Side-chain replacements in a minibinder designed against a YokE-like PH domain-containing protein

The target was a YokE-like PH domain-containing protein from Symmachiella, possibly a single domain of it.

Target sequence: MKLSVKQPLEITDCRTTELDGRHYLIFQVVGPRRLLFGTVRGELTFYHAGYKLITTQGKGLTRLNSIDYMTMVERDGQFELQAEMKPNNDSGTKATLRRIAITTDRDVAVTIWRALAEIGFPLGQGITS

Starting binder sequence: SLFAGFFDQVRGRPPVDQFSDYADVVYANIAAGSASLRDLRGGKRLLIRNLRRALREHPDDPDWDRAEEHARDALRVLERAIREAERALQ

Structure prediction before any mutation:
Amino acid sequence: MKLSVKQPLEITDCRTTELDGRHYLIFQVVGPRRLLFGTVRGELTFYHAGYKLITTQGKGLTRLNSIDYMTMVERDGQFELQAEMKPNNDSGTKATLRRIAITTDRDVAVTIWRALAEIGFPLGQGITS
Amino acid sequence: SLFAGFFDQVRGRPPVDQFSDYADVVYANIAAGSASLRDLRGGKRLLIRNLRRALREHPDDPDWDRAEEHARDALRVLERAIREAERALQ
């Protein structure tokens, strides 16, 4: 299993930054407490070619060209960032929904959505101010 | 190390893709503040080693100039980040 978890990771901090004219969106995240490994803690970084996840348990990359589109779903006062993943017929991978991260803060969700647009992610249904 | 194993995962791809992807990951880790001074120094050594390896493996690749440009970009940002991290230790 890659670093994707079944539940979305909870955003504990969200910031944007620039380096040499390139835009980045960075989350500090926590996952659910696990019996054998404790709470997964990590950092998601979104950039023009995809996103990376670094945790205490490992690291992974998701390429932009593997993503059909991103969505932001509002449900029960929560805002969940999702990716609709493209199928990969060479590996037998089917189109799937990846639940990435969650926040209860609408301003954070709007900031995330605007930053993903600025970086150049393919966007589906989202959120506005 | 933060960058360890990167080139093992991409070795079969054209050099332009290898070094474009490496430069992007290097930039992202520097921008996020994820790379320690040790990581940065290791990342520079890894870049140089794999540039030499890629030249041996793909000497006539038609996109070599673009691959080298990406490698140069990665080197520039690594060296700058190394200098900044070294200064912060003063």
């Amino acid at each position: 299993m890659k670093l994707s978890v079944k539940q979305p990771l909870e955003i504990t901090d969200c910031r944007t930054t620039e380096l040499d004219g390139r835009h980045y969106l960075i989350f500090q995240v926590v996952g659910p407490r696990r019996l054998l490994f404790g709470t997964v803690r990590g950092e998601l970084t979104f950039y023009h070619a995809g996103y990376k996840l670094i945790t205490t348990q490992g690291k992974g990359l998701t390429r932009l060209n593997s993503i059909d589109y991103m969505t932001m779903v509002e449900r029960d006062g929560q805002f969940e960032l999702q990716a609709e993943m493209k199928p990969n017929n060479d590996s037998g991978t089917k189109a799937t929904l990846r639940r990435i991260a969650i926040t209860t803060d609408r301003d954070v969700a709007v900031t995330i959505w605007r930053a993903l647009a600025e970086i150049g992610f393919p966007l589906g249904q989202g959120i506005t101010s | 190390s933060l960058f360890a194993g990167f080139f093992d995962q991409v070795r079969g791809r054209p050099p332009v893709d290898q070094f474009s992807d490496y430069a992007d990951v290097v930039y992202a880790n520097i921008a996020a503040g994820s790379a320690s001074l040790r990581d940065l120094r290791g990342g520079k050594r890894l870049l140089i080693r794999n540039l030499r390896r890629a030249l041996r493996e793909h000497p006539d690749d038609p996109d070599w100039d673009r691959a080298e440009e990406h490698a140069r970009d990665a080197l520039r940002v690594l060296e700058r980040a190394i200098r900044e991290a070294e200064r912060a230790l003063q």

All structures and binding verdicts here came from computed assessment of the interface, not from measurement.

Mutant 1 introduced A4G/Q9L into helix 1 of the starting binder, the initial reference. A4 had only grazed target K59, and Q9 had no persistent contact. The pair was favored by the calculation and became the reference. G4 formed a backbone hydrogen bond to target K59, L9 lay against target G60, and binder F6 gained contact with target I54 and K59, although some helix 2 contacts lapsed. Closer nonpolar packing by helix 1 may explain the gain, but the replacements were not tested separately.

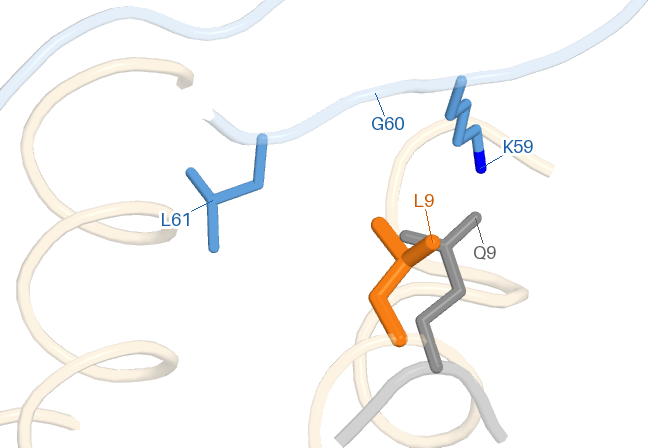
Q9L near target K59, G60 and L61, with the old binder overlaid on the new pose (old side chain gray, new orange, target residues blue). Throughout, dashed lines are the polar contacts of just the one model drawn; the text follows the consensus of the predictions, so the two can differ.

Mutant 2 carried Y27F/S34T. Y27, in helix 2, had rested against target L19, D20 and R22, while S34, in the following loop, had brushed target E43. This was a much poorer predicted binder. No reliable binding mode emerged, so the effects of removing the tyrosine hydroxyl and adding a branch at position 34 could not be distinguished.

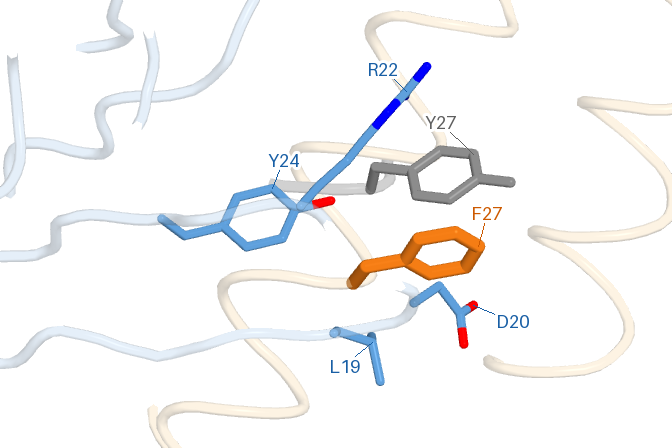
Y27F with target L19, D20, R22 and Y24.

In mutant 3, Y22F altered a helix 2 residue that had no regular contact with the target. The replacement was predicted to destabilize the complex greatly. F22 also stayed off the target, but binder F6 lost target K59 and binder D21 lost its packing against target L61. The contacts did not reveal why a distant hydroxyl should matter.

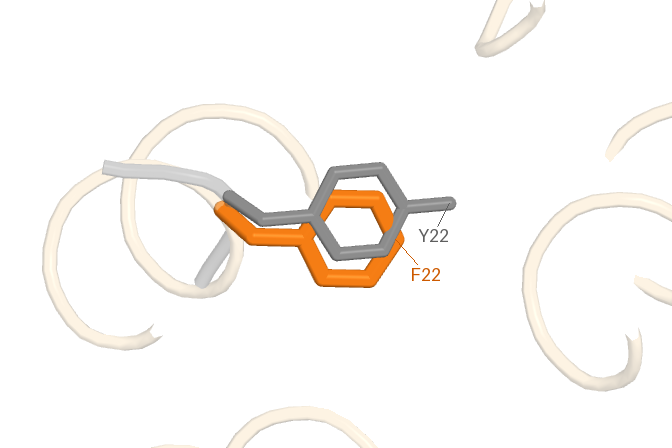
Y22F, with no target residue close enough to draw.

Mutant 4 combined D21G/A31I in helix 2. D21 had formed a salt bridge with target R63 and touched target L61, and A31 had sat against target L19 and Y24. The calculation strongly disfavored the pair, and the binder could not be placed with confidence. Glycine removed a complementary charge and tends to weaken helices, while isoleucine may have been too bulky for the alanine's site.

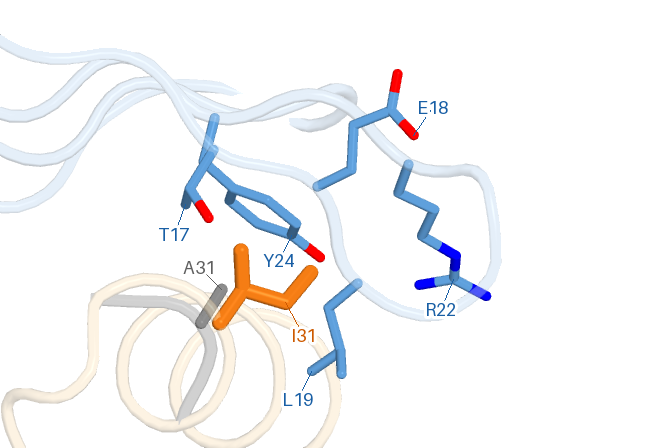
A31I overlaid on the earlier design's pose, near target T17, L19, R22 and Y24.

Mutant 5, D21T/A31E, changed the same residues, the aspartate paired with target R63 and the alanine beside target L19 and Y24. A far poorer predicted binder resulted, again without a dependable pose. Threonine could not supply the negative charge, and glutamate put a larger, charged group at a largely nonpolar site. Either could have been responsible.

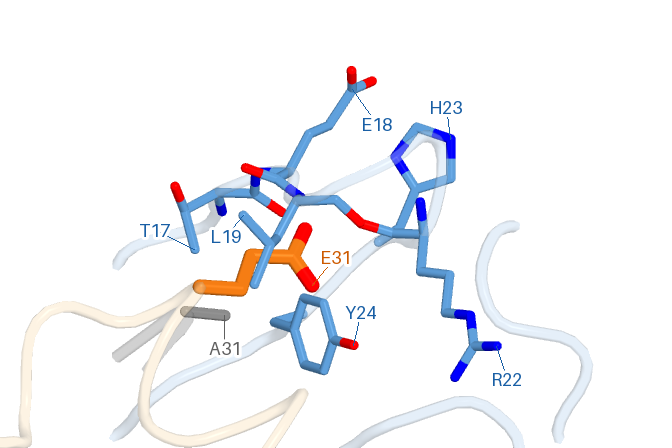
A31E overlaid on the earlier design's pose, near target T17, L19, R22 and Y24.

Mutant 6 contained N50Q in helix 3, where the asparagine had made no lasting target contact. It was heavily disfavored by the calculation. Q50 likewise lay outside the interface, yet binder F6 lost target I54 and K59, and binder L9 lost target G60. Looser helix 1 packing was consistent with the decline, but its link to position 50 was unclear.

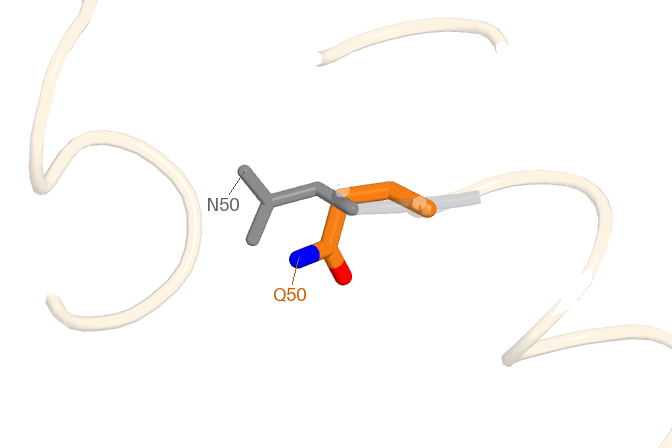
N50Q, with no target residue within drawing range.

Mutant 7 paired F19L in helix 2 with L55R in helix 3. Neither original residue had steadily engaged the target. Together the replacements were predicted to stabilize the complex, and this mutant became the reference. The new side chains also remained off the interface. Binder L9 gained target K59 and binder V77 gained target L19, while the G4 hydrogen bond and the D21 contact with target L61 disappeared. The benefit was presumably indirect, perhaps a shift in how the helices sat together.

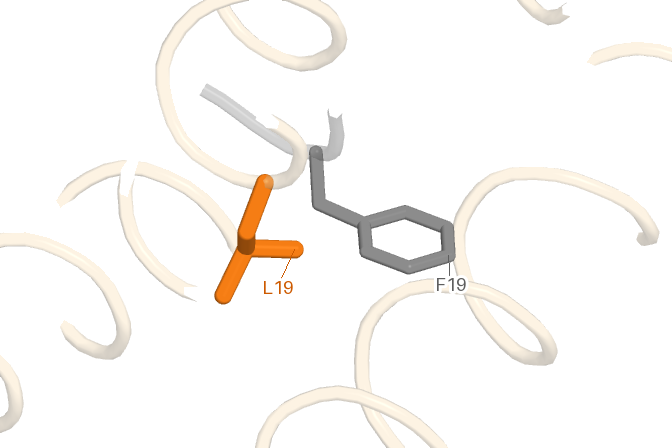
F19L, with no target residue near enough to show.

Mutant 8, A28W/A31Q, enlarged two helix 2 alanines. A28 had nestled against target Y24, Y47 and K52, and A31 against target L19 and Y24. The calculation went sharply against this combination and yielded no trustworthy pose. The helix probably lay too close to the target's strands to accommodate the added volume at one or both positions.

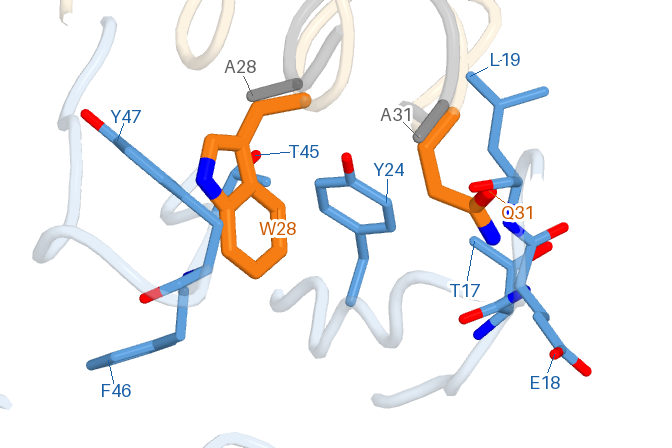
A28W/A31Q overlaid on the earlier design's pose, near target L19, Y24, T45 and Y47.

Mutant 9 carried R13Y/A32G. R13, in a loop, had lain against target R63 despite their like charges, and A32, in helix 2, had made a backbone hydrogen bond to target R15. Substantial destabilization was predicted, and the binder's position became uncertain. Any relief of charge repulsion was apparently outweighed, possibly by glycine loosening the helix or by a poor fit of tyrosine.

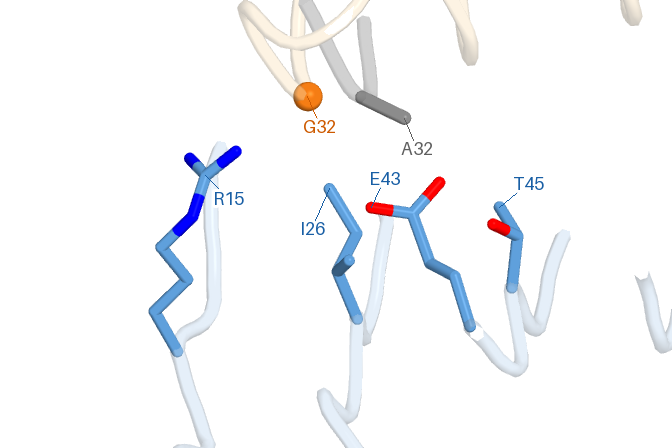
A32G with target R15, I26, E43 and T45.

Mutant 10 had the single replacement F6H in helix 1, where the phenylalanine had packed against target K52, I54 and K59. It was a poorer predicted binder. H6 retained target K52 and I54 but not K59. Binder L9 also lost target K59, and binder D24 lost its salt bridge with target R22, although binder S34 gained a hydrogen bond to target E43. The smaller, more polar ring probably covered the isoleucine and the lysines' aliphatic stems less well.

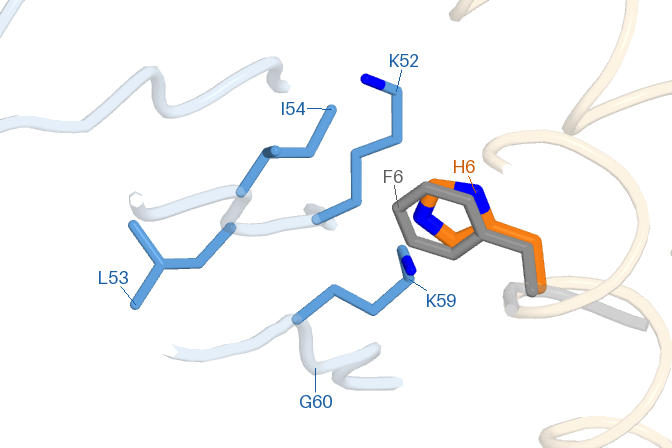
F6H with target K52, I54 and K59.

Mutant 11 revisited N50Q, now with F19L/L55R present. N50 still had no persistent target contact. Here the replacement was favored by the calculation and was carried into the reference. Q50 stayed away from the target, but binder L2 gained packing with target K59, binder N29 packed against target K52, and binder S34 hydrogen-bonded to target E43. The reversal from mutant 6 suggested dependence on the surrounding sequence, or variability in the prediction, rather than a general preference for glutamine.

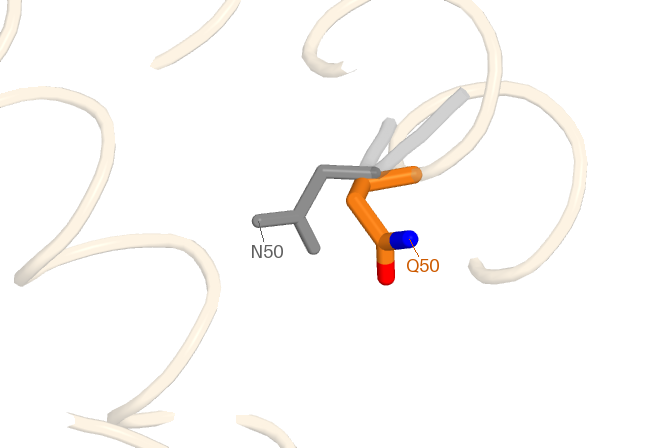
N50Q in the F19L/L55R background, with no target residue close enough to draw.

Mutant 12 introduced V10D into helix 1, where the valine had only skimmed target L61 and R63. The complex was predicted to be much less stable. D10 formed no steady contact, even with target R63. Binder L2 and L9 lost target K59, and L9 lost target G60, while new contacts arose at binder S1, F6 and Y27. A charge beside the helix's nonpolar face may have disturbed its seating.

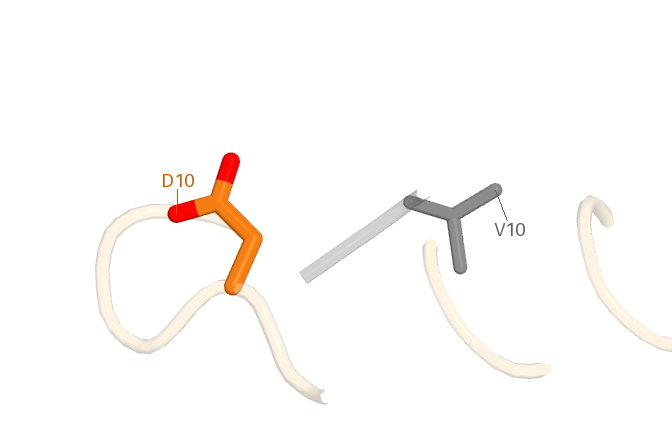
V10D with the old binder overlaid on the new pose and no target residue near enough to draw.

Mutant 13, Y27N, removed the helix 2 ring that lay against target L19, D20 and R22. Predicted binding was essentially unchanged, and the reference was kept. N27 made only glancing contact with target L19 and Y24, while binder D24 lost its salt bridge with target R22 and gained packing against target H48. The tyrosine thus seemed dispensable, which cast suspicion on S34T in mutant 2 without establishing it as the cause.

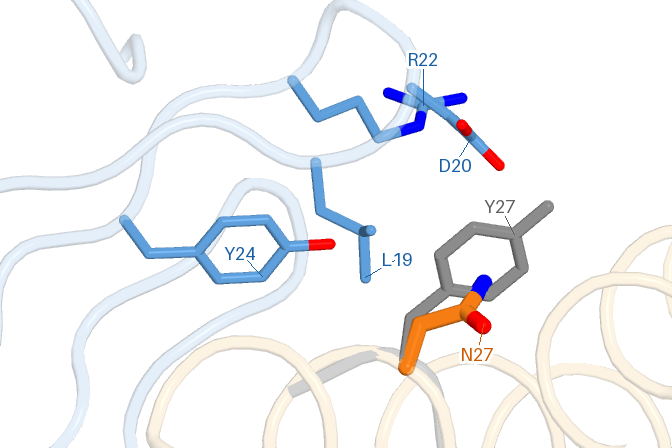
Y27N with target L19, D20, R22 and Y24.

Mutant 14 combined F6Y/D24I. F6 had contacted target K52, I54 and K59. D24, in helix 2, had formed a salt bridge with target R22 and a hydrogen bond to target H48, and had touched target Y47 and A49. The pair was strongly disfavored by the calculation. Y6 shifted to target L61, I24 merely packed against target Y47 and H48, and binder L2 and L9 lost contacts. Both the displaced ring and the missing polar bonds were plausible causes.

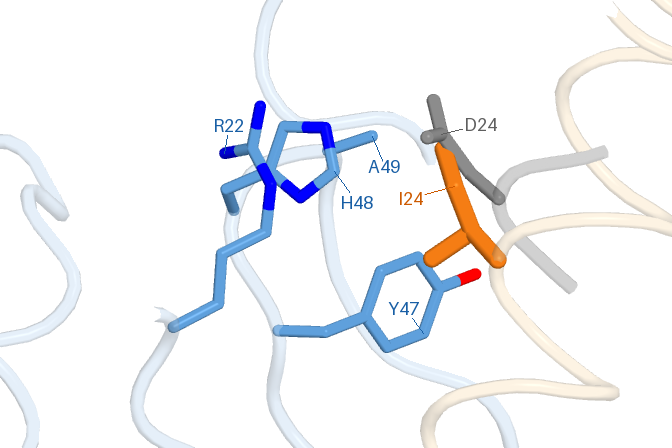
D24I with target R22, Y47, H48 and A49.

Mutant 15 carried L9F/A32G. L9 had lain along target K59, G60 and L61, and A32 had touched target I26 and T45 besides bonding to target R15. This proved a far poorer predicted binder. F9 kept the leucine's partners, whereas G32 kept only the backbone bond, and binder L2, V25 and A28 also lost packing. Loss of the alanine methyl would fit both this result and mutant 9, though A32G was never tested alone.

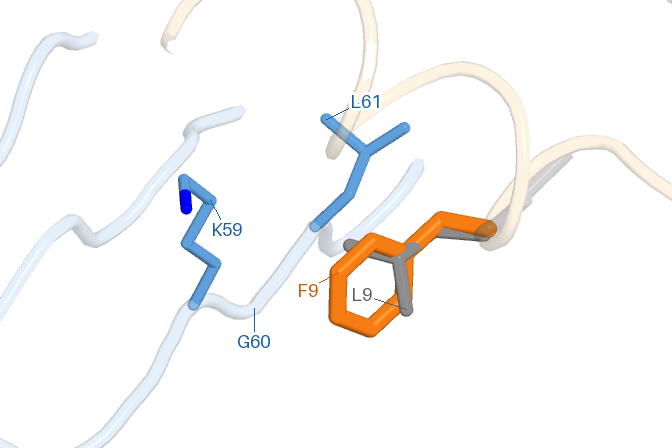
L9F with target K59, G60 and L61.

Mutant 16 was L2F/A28I. L2, in helix 1, had rested against target I54 and K59, and A28 against target Y24, Y47 and K52. The calculation indicated a large destabilization. Both new side chains retained those partners, but binder D24 lost target R22 and A49, and binder V25 lost target L61. Extra bulk at position 28 may have pushed helix 2 out of place, in keeping with mutant 8, although a contribution from L2F could not be excluded.

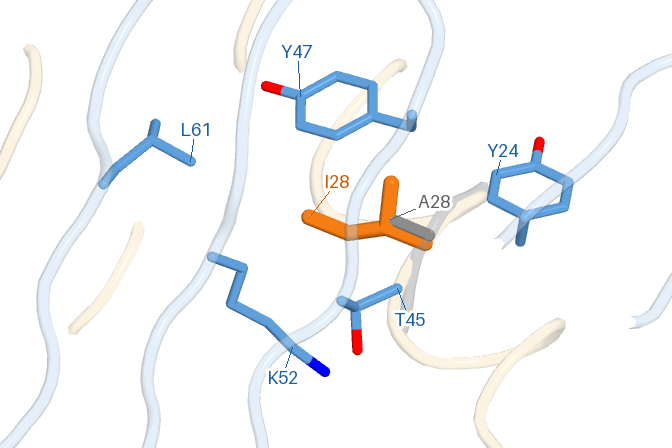
A28I with target Y24, T45, Y47, K52 and L61.

The best design overall was mutant 11, carrying A4G/Q9L/F19L/N50Q/L55R. It was a far better predicted binder than the starting design, with a confidently modelled interface.

Final binder sequence: SLFGGFFDLVRGRPPVDQLSDYADVVYANIAAGSASLRDLRGGKRLLIRQLRRARREHPDDPDWDRAEEHARDALRVLERAIREAERALQ

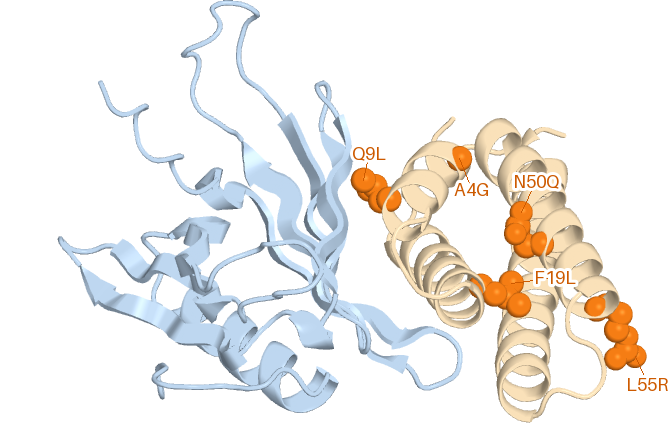
The final complex, with the target pale blue, the binder pale orange and side chains that differ from the start shown as orange spheres.

The predictions favored a nonpolar helix 1 face, with binder L2, F6 and L9 covering target K52, I54 and K59 through L61. On helix 2 they favored small side chains at binder A28, A31 and A32, close against target L19, Y24, I26, T45 and Y47. Acidic residues complemented the target's arginines, binder D21 pairing with R63 and binder D24 with R22. Binder N29 and S34 supplied hydrogen bonds to target K52 and, for S34, E43. From helix 4, binder H70, V77 and R80 met target R22, L19 and D20, respectively. Binder position 27 tolerated a smaller polar residue.

The calculations argued against histidine at binder position 6, aspartate at 10 and phenylalanine at 22. They also disfavored enlarging A28 or A31, placing glycine at 32, and removing the charge of D21 or D24, although that evidence came only from paired replacements. Positions away from the interface could shift predicted binding in either direction and needed to be judged afresh in each sequence background.